Side-chain swaps in a minibinder against a tRNA synthetase RNA-binding protein

The target was a tRNA synthetase RNA-binding protein, represented by this sequence: MSEPAQKLRIDKWLWHARFFKTRSLAAKVVSAGKLRVNGQPISKPAYMVSALDVLTFPQANDVRVIRVVAMGERRGPAPEAQMLYEDLDPPKPREAAPQVPRFEGKGRPTKKDRRALQQTRTDLLE

The starting minibinder had this sequence: QPMTLAQRFIERHDREYMARMASPGFTDADEERMNAEFEIYTDRAYAADDERRARERAARRGGRQQ

Structure prediction before any mutation:
């Protein structure tokens, strides 16, 4: 039962694991810079992942945290796909609390950086 | 950021892929063929982009000391 370290393109793996319906869709998410492998953002759909890598990426309205378990020989049915990964942060029990950032902390006007980029104060002030 | 060759290819490929998936008779073998083409083109496009960025880094930072 020994096996060599296997790797697979991340866009293909995401498709094998049925997180996205097509390779192209997975590649779009990766190329937009929205996916991290072990905390590091990557942008290449051909990035090679291995077992034990931890992926963080958006899917629909959720952020998924997934550990790669196996590469899979194909995109099989859902039960087969579920065996390729371990869901490290399933969307429920009690996580709701990580960081309820006050949205104001973001839109709150700062007296300095508005000159740099933020020009949306017209909606609030004027 | 301007759309790269790889991003343009990904968009065209996705459109054709979705259209073929909707057609009767699309098989697993057809899908594997399209995926193989996708891999070839994306590998080439991103490799070319990597080479370009490496050349740009070397030209700007490498040893100029100026």
């Amino acid at each position: 039962m020994s096996e060599p370290a296997q790797k697979l393109r991340i866009d293909k793996w995401l498709w094998h694991a049925r997180f996205f319906k097509t390779r192209s869709l997975a590649a779009k998410v990766v190329s937009a810079g929205k996916l991290r492998v072990n905390g590091q953002p990557i942008s290449k759909p051909a990035y090679m992942v291995s077992a034990l890598d931890v992926l963080t990426f958006p899917q629909a309205n959720d952020v998924r945290v997934i550990r790669v378990v196996a590469m899979g020989e194909r995109r099989g049915p859902a039960p087969e796909a579920q065996m390729l990964y371990e869901d490290l942060d399933p969307p429920k029990p009690r996580e709701a609390a990580p960081q309820v950032p006050r949205f104001e902390g973001k839109g709150r006007p700062t007296k300095k950086d508005r000159r740099a980029l933020q020009q949306t104060r017209t909606d609030l002030l004027e | 950021q301007p759309m790269t060759l790889a991003q343009r290819f990904i968009e065209r490929h996705d459109r054709e892929y979705m259209a073929r998936m909707a057609s009767p008779g699309f098989t697993d073998a057809d899908e594997e063929r399209m995926n193989a083409e996708f891999e070839i083109y994306t590998d080439r496009a991103y490799a070319a982009d990597d080479e370009r960025r490496a050349r740009e880094r070397a030209a700007r930072r490498g040893g100029r000391q100026q």

All structures and effects on binding described here were computed rather than measured, and they may be mistaken.

The first trial made the swap E39D in helix 2 of the binder, which in terms of predicted binding was neither a clear gain nor a clear loss relative to the parent (the best design so far, here the starting one). E39 had rested against target R9 and R23 and formed salt bridges with target K12 and R23. The shorter D39 kept the bridge to R23, lost the one to K12 and gained a salt bridge and a backbone hydrogen bond with R9, but it also lay near the like charge of target D11. Among other shifts, binder D14 lost its salt bridge to target K28. These changes may have roughly cancelled, and the parent was retained.

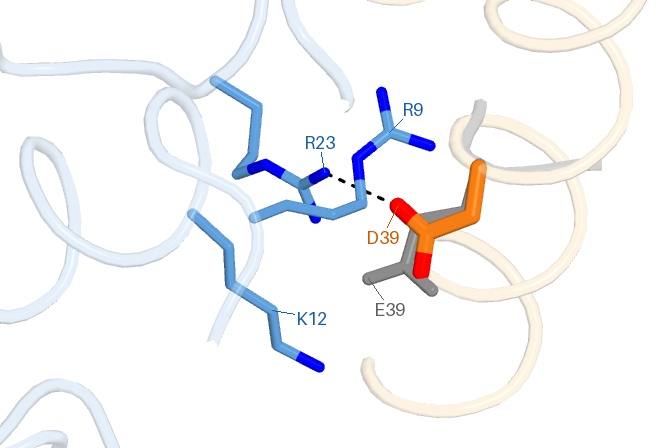
Binder swap E39D beside target R9, K12 and R23, with the old side chain in gray, the new one in orange and the target residues in blue. Throughout, dashed lines are the polar contacts of just the one model drawn; a bond that most other predictions lack is treated as absent in the text.

Judged against the parent, E39Q was predicted to confer diminished binding to the target. The variant could not be placed reliably, so its contacts were unknown. Glutamine is almost the size of glutamate but carries no charge. Since aspartate had been tolerated, the result suggested that negative charge mattered more than exact length among the basic target residues R9, K12 and R23.

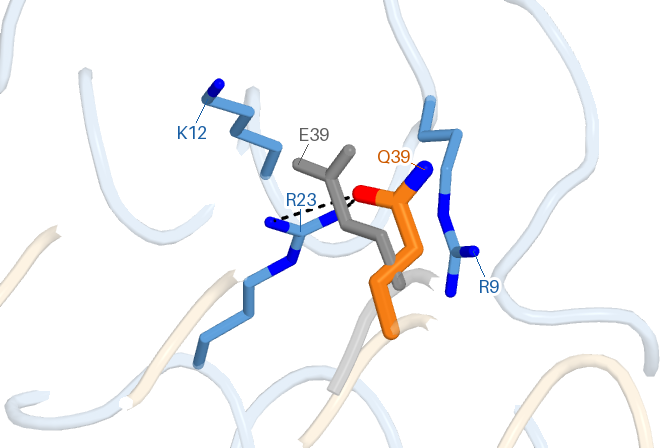
Binder swap E39Q with target R9, K12 and R23.

The Y17D variant, altered in helix 1, was predicted to engage the target far less strongly than the parent did. Binder Y17 had lain against target T22, and no dependable arrangement of the complex emerged with D17. A short, charged side chain may have been a poor partner for the threonine, since it offers little packing surface and is costly to withdraw from water.

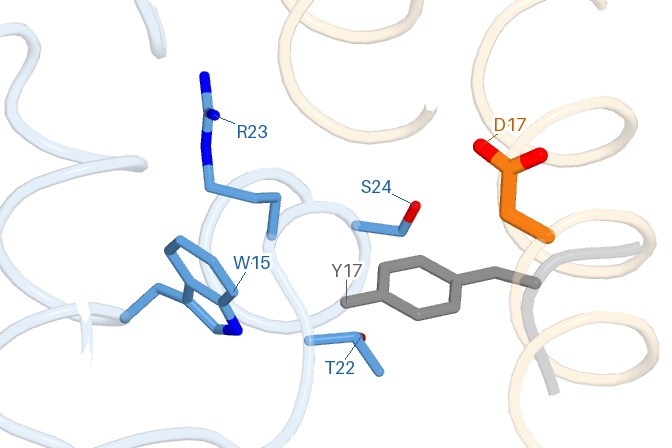
Binder swap Y17D, laid onto the parent's pose, with target W15, T22, R23 and S24.

In terms of modelled binding, F38W in helix 2 was a step backward from the parent. The ring of binder F38 had sat against target R23, S24 and A27, on the surface of a target helix, whereas the position of W38 was uncertain. Both residues are aromatic, so the larger indole may simply have fitted this patch less well.

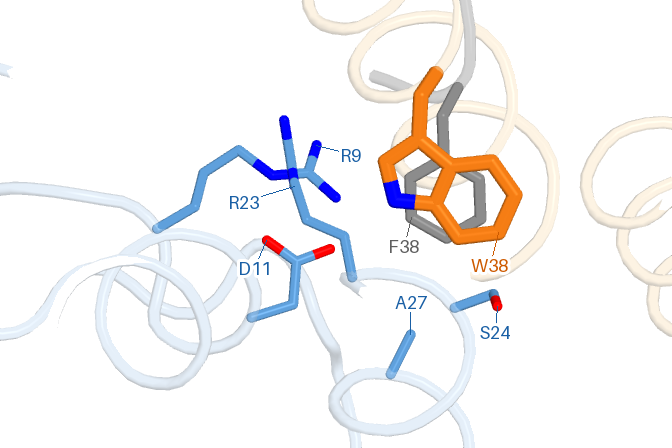
Binder swap F38W with target R9, D11, R23, S24 and A27.

The swap E31Q, also in helix 2, conferred weaker predicted binding than that of the parent. Binder E31 had made contact with target W15, and the variant gave no trustworthy model of the complex. Because E31 had formed no salt bridge and glutamine is similar in shape, the contacts did not explain the loss. A longer-range attraction between the acid and this basic target was one possibility.

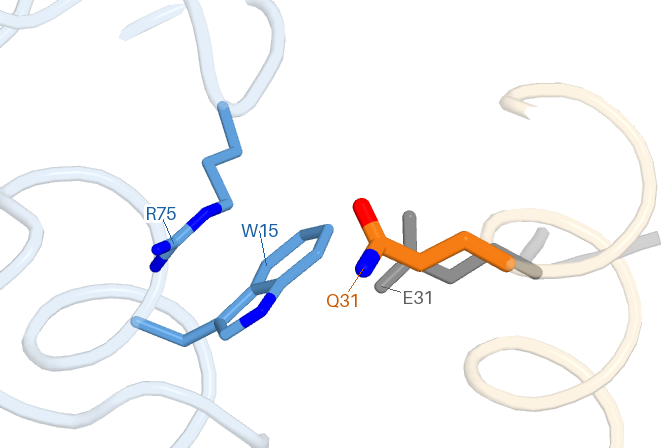
Binder swap E31Q with target W15 and R75.

The E31Y variant was computed to engage the target less strongly than the parent did. A tyrosine could in principle stack on target W15, which binder E31 had touched, but the model was too uncertain to show such a contact. With both an amide and an aromatic ring faring worse, the removal of negative charge was a plausible common cause.

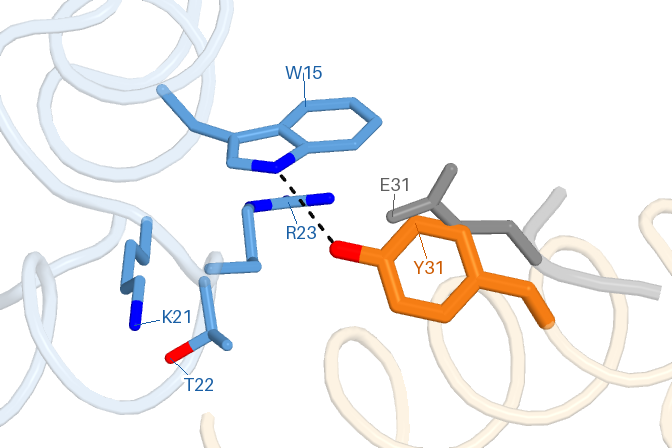
Binder swap E31Y with target W15, K21, T22 and R23.

In terms of predicted binding, H13F in helix 1 was a large improvement over the parent. Binder H13 had only grazed target S24, and F13 did the same, while binder T42 lost its hydrogen bond to target R9. The contacts therefore did not account for the gain. Phenylalanine is more hydrophobic than histidine and may have steadied the packing of the binder's own helices, although this was conjecture. H13F was carried forward, and the variant became the parent.

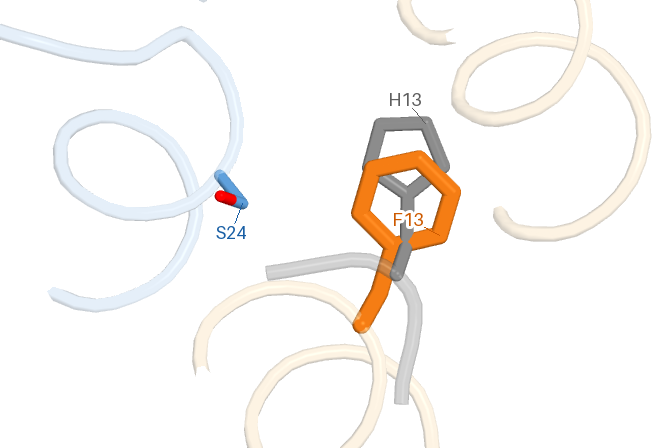
Binder swap H13F with target S24.

Judged against this parent, E11L in helix 1 was predicted to confer greatly diminished binding. Binder E11 had formed a salt bridge with target K28, and the leucine variant found no well-defined position on the target. Leucine suits a helix but cannot pair with the charged tip of a lysine, so loss of the bridge was the likely reason.

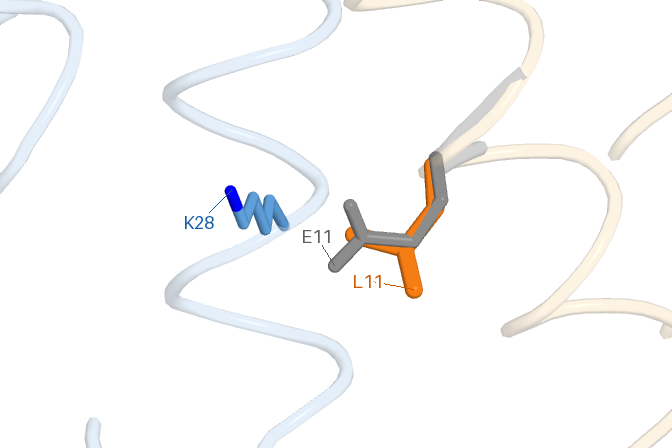
Binder swap E11L with target K28.

The I10V variant was expected to engage the target far less strongly than the parent did. Binder I10, in helix 1, had nestled against target A27 and K28, and the contacts of V10 could not be established. Valine keeps the branching of isoleucine but is one carbon smaller. Such a large effect from so small a change suggested that a close hydrophobic fit was needed against the target helix.

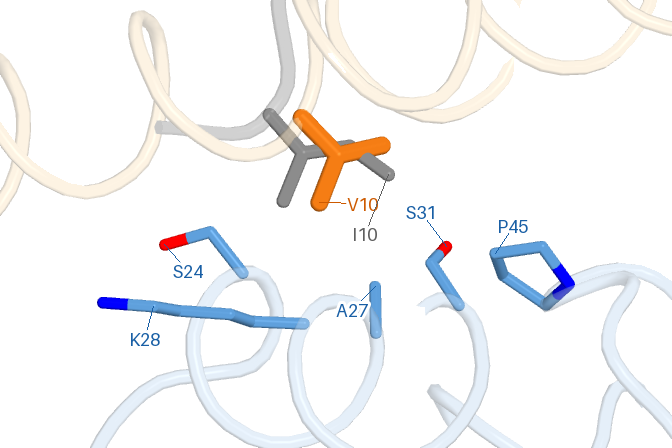
Binder swap I10V with target S24, A27, K28, S31 and P45.

In terms of computed binding, D14I in helix 1 was a long step backward from the parent. In that parent, binder D14 lay against target S24 and formed hydrogen bonds with target T22 and S24. No reliable complex was obtained for the variant. An isoleucine side chain cannot form hydrogen bonds, and it probably left these target hydroxyl groups facing a nonpolar surface.

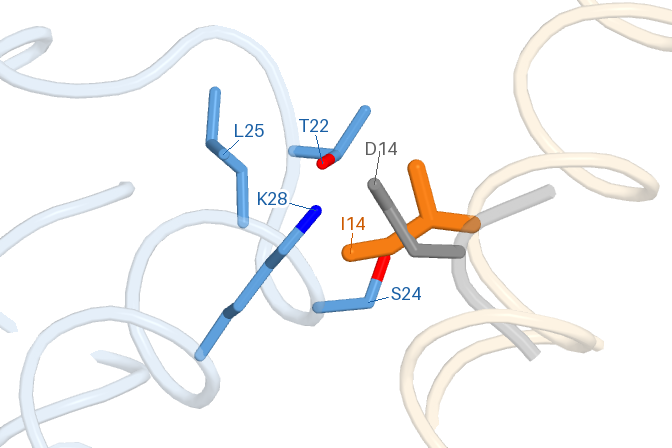
Binder swap D14I, laid onto the parent's pose, with target T22, S24, L25 and K28.

Compared with the parent, E39I conferred much weaker predicted binding. Binder E39 had been in contact with target R9 and R23, forming a salt bridge with the latter, while the placement of I39 remained unresolved. The result agreed with the earlier swaps at this position, where the acid was tolerated and the neutral amide was not. A hydrocarbon side chain presumably offered the arginines even less than the amide had.

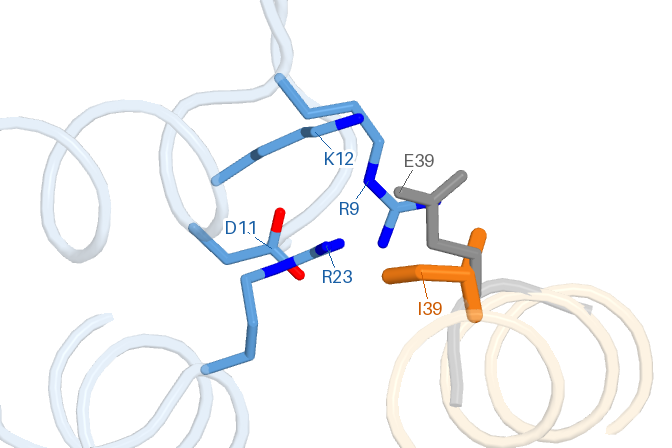
Binder swap E39I, laid onto the parent's pose, with target R9, D11, K12 and R23.

The N35W variant, altered in helix 2, was predicted to engage the target far less strongly than the parent did. Binder N35 had leaned on target R23, and the tryptophan variant had no settled binding geometry. Binder F38 and E39 also touched that arginine, so a bulky ring in place of a small polar group may have crowded the site.

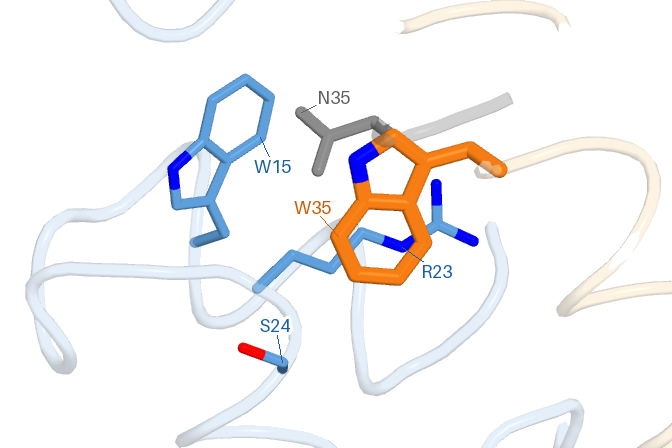
Binder swap N35W with target W15, R23 and S24.

For modelled binding, Y46R in helix 2 was a major setback relative to the parent. Binder Y46 had lain across K44 and P45 in a target loop and formed a hydrogen bond with the backbone of target S43. The contacts of R46 could not be assigned with confidence. Arginine would remove the aromatic face that suits a proline and bring positive charge near target K44, and either effect could have contributed.

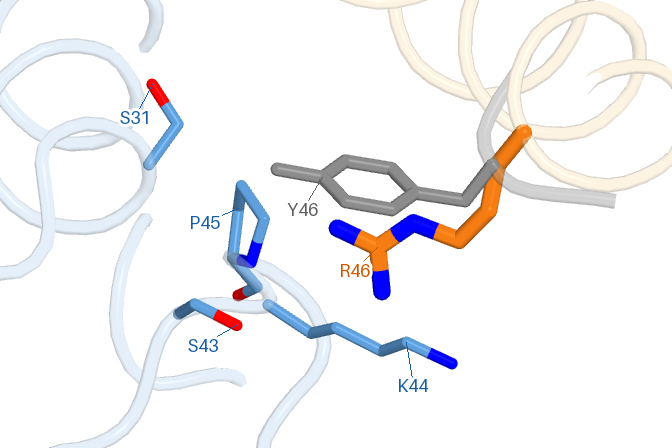
Binder swap Y46R, laid onto the parent's pose, with target S31, S43, K44 and P45.

Judged against the parent, Y17Q was predicted to confer improved binding to the target. Binder Q17 preserved the contact that tyrosine had made with target T22 and added a hydrogen bond to target S24. Elsewhere, binder M21 came into contact with target T22, and binder F38 lost contact with target R23. Set beside Y17D, this suggested that the ring was dispensable if its replacement was neutral and long enough to reach the target, with the new hydrogen bond a likely source of the gain. Y17Q joined H13F in the new parent.

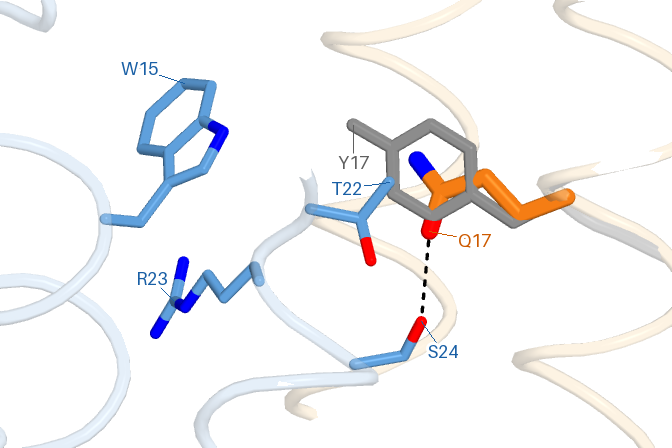
Binder swap Y17Q with target W15, T22, R23 and S24.

The I10L variant was computed to engage the target far less strongly than that parent did. Binder I10 had touched target A27 and K28, whereas L10 kept A27 and lost K28. Contacts gained elsewhere did not compensate: binder D14 met target K28, binder F38 returned to target R23, and binder Y46 formed a hydrogen bond with target S31. Leucine and isoleucine are isomers, so this result and that of I10V together implied a need for the particular shape of isoleucine.

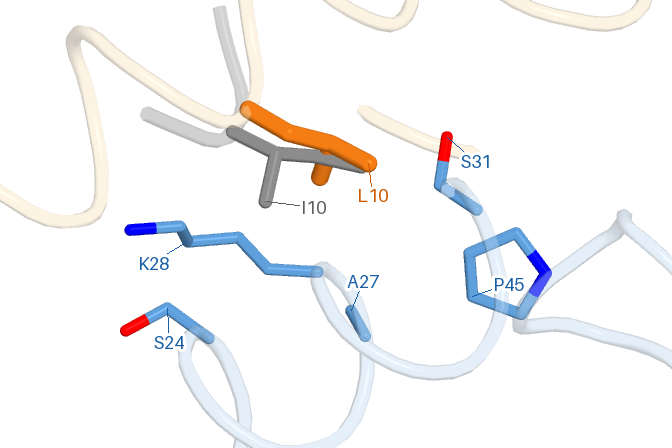
Binder swap I10L with target S24, A27, K28, S31 and P45.

In terms of predicted binding, E11Y was a large step backward from the parent. Binder E11 had lain alongside target K28 and formed a salt bridge with it, and the tyrosine variant could not be positioned with any certainty. An aromatic residue thus fared much as leucine had, strengthening the inference that this position depended on charge pairing.

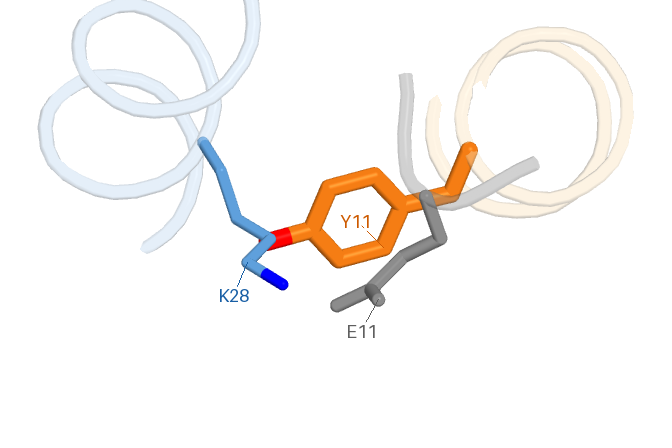
Binder swap E11Y, laid onto the parent's pose, with target K28.

Judged against the parent, D14H conferred improved predicted binding. Binder D14 had rested on target S24, with hydrogen bonds to target T22 and S24 and, in this parent, a salt bridge to target K28. H14 gave up the links to T22 and K28, kept its packing and hydrogen bond with S24, and reached target L25. Binder E11 no longer packed against target K28, although their salt bridge remained. Unlike isoleucine, histidine could offer a surface to the leucine while still bonding to the serine, which may explain why the charge could be spared. The swap was kept.

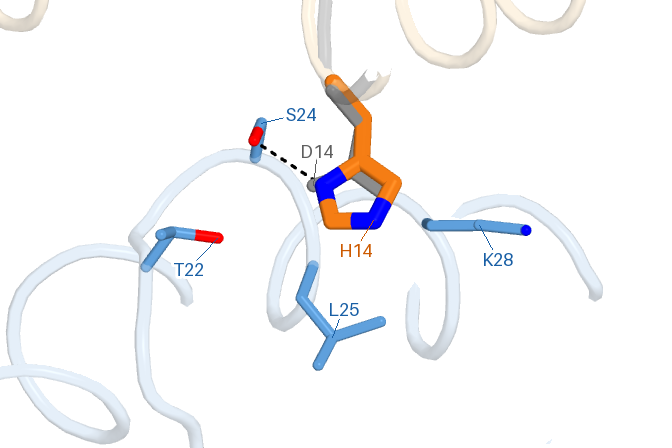
Binder swap D14H with target T22, S24, L25 and K28.

The best design overall carried H13F, D14H and Y17Q. It was predicted to bind far better than the starting design, and its interface was modelled with confidence.

Its sequence was: QPMTLAQRFIERFHREQMARMASPGFTDADEERMNAEFEIYTDRAYAADDERRARERAARRGGRQQ

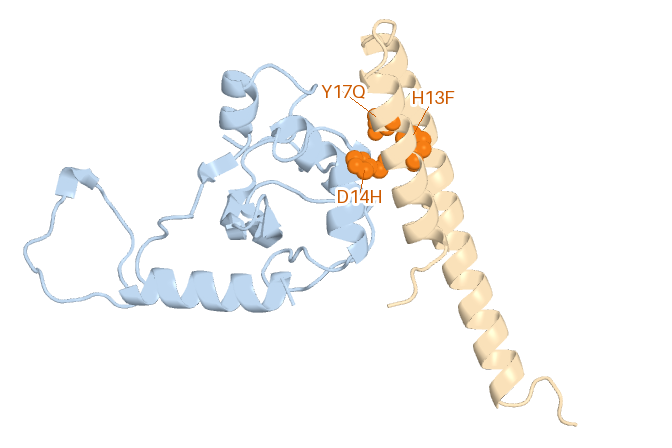
The whole final complex, with the target in pale blue, the binder in pale orange and the side chains changed by H13F, D14H and Y17Q as orange spheres.

Taken together, the predictions favored a binder that met the target's basic residues with acids and fitted closely against the target stretch from T22 to K28. On helix 1, they favored isoleucine at position 10 against target A27 and K28, and glutamate at position 11 to pair with K28. Positions 14 and 17 did best with side chains that could both pack and form a hydrogen bond to target S24, with histidine at 14 reaching target L25 and glutamine at 17 touching target T22. Phenylalanine was strongly preferred to histidine at position 13, for reasons the contacts did not reveal.

On helix 2, the predictions favored the small polar N35 beside target R23, F38 against target S24 and A27, an acid of either length at position 39 near target R9 and R23, and Y46 on the target loop from S43 to P45. Binder E31 was preferred to the neutral residues tried, although it was not among the final contacts. The final interface also included salt bridges from binder D43 to target R9 and from binder D50 to target K44, a hydrogen bond from binder Q7 to the backbone of target S31, and packing of binder M21 against target T22, none of which was tested by a swap. The changes to avoid in the binder, according to the predictions, were removing the charge at 11, 31 or 39, reshaping I10, introducing tryptophan at 35 or 38, and placing isoleucine at 14, aspartate at 17 or arginine at 46.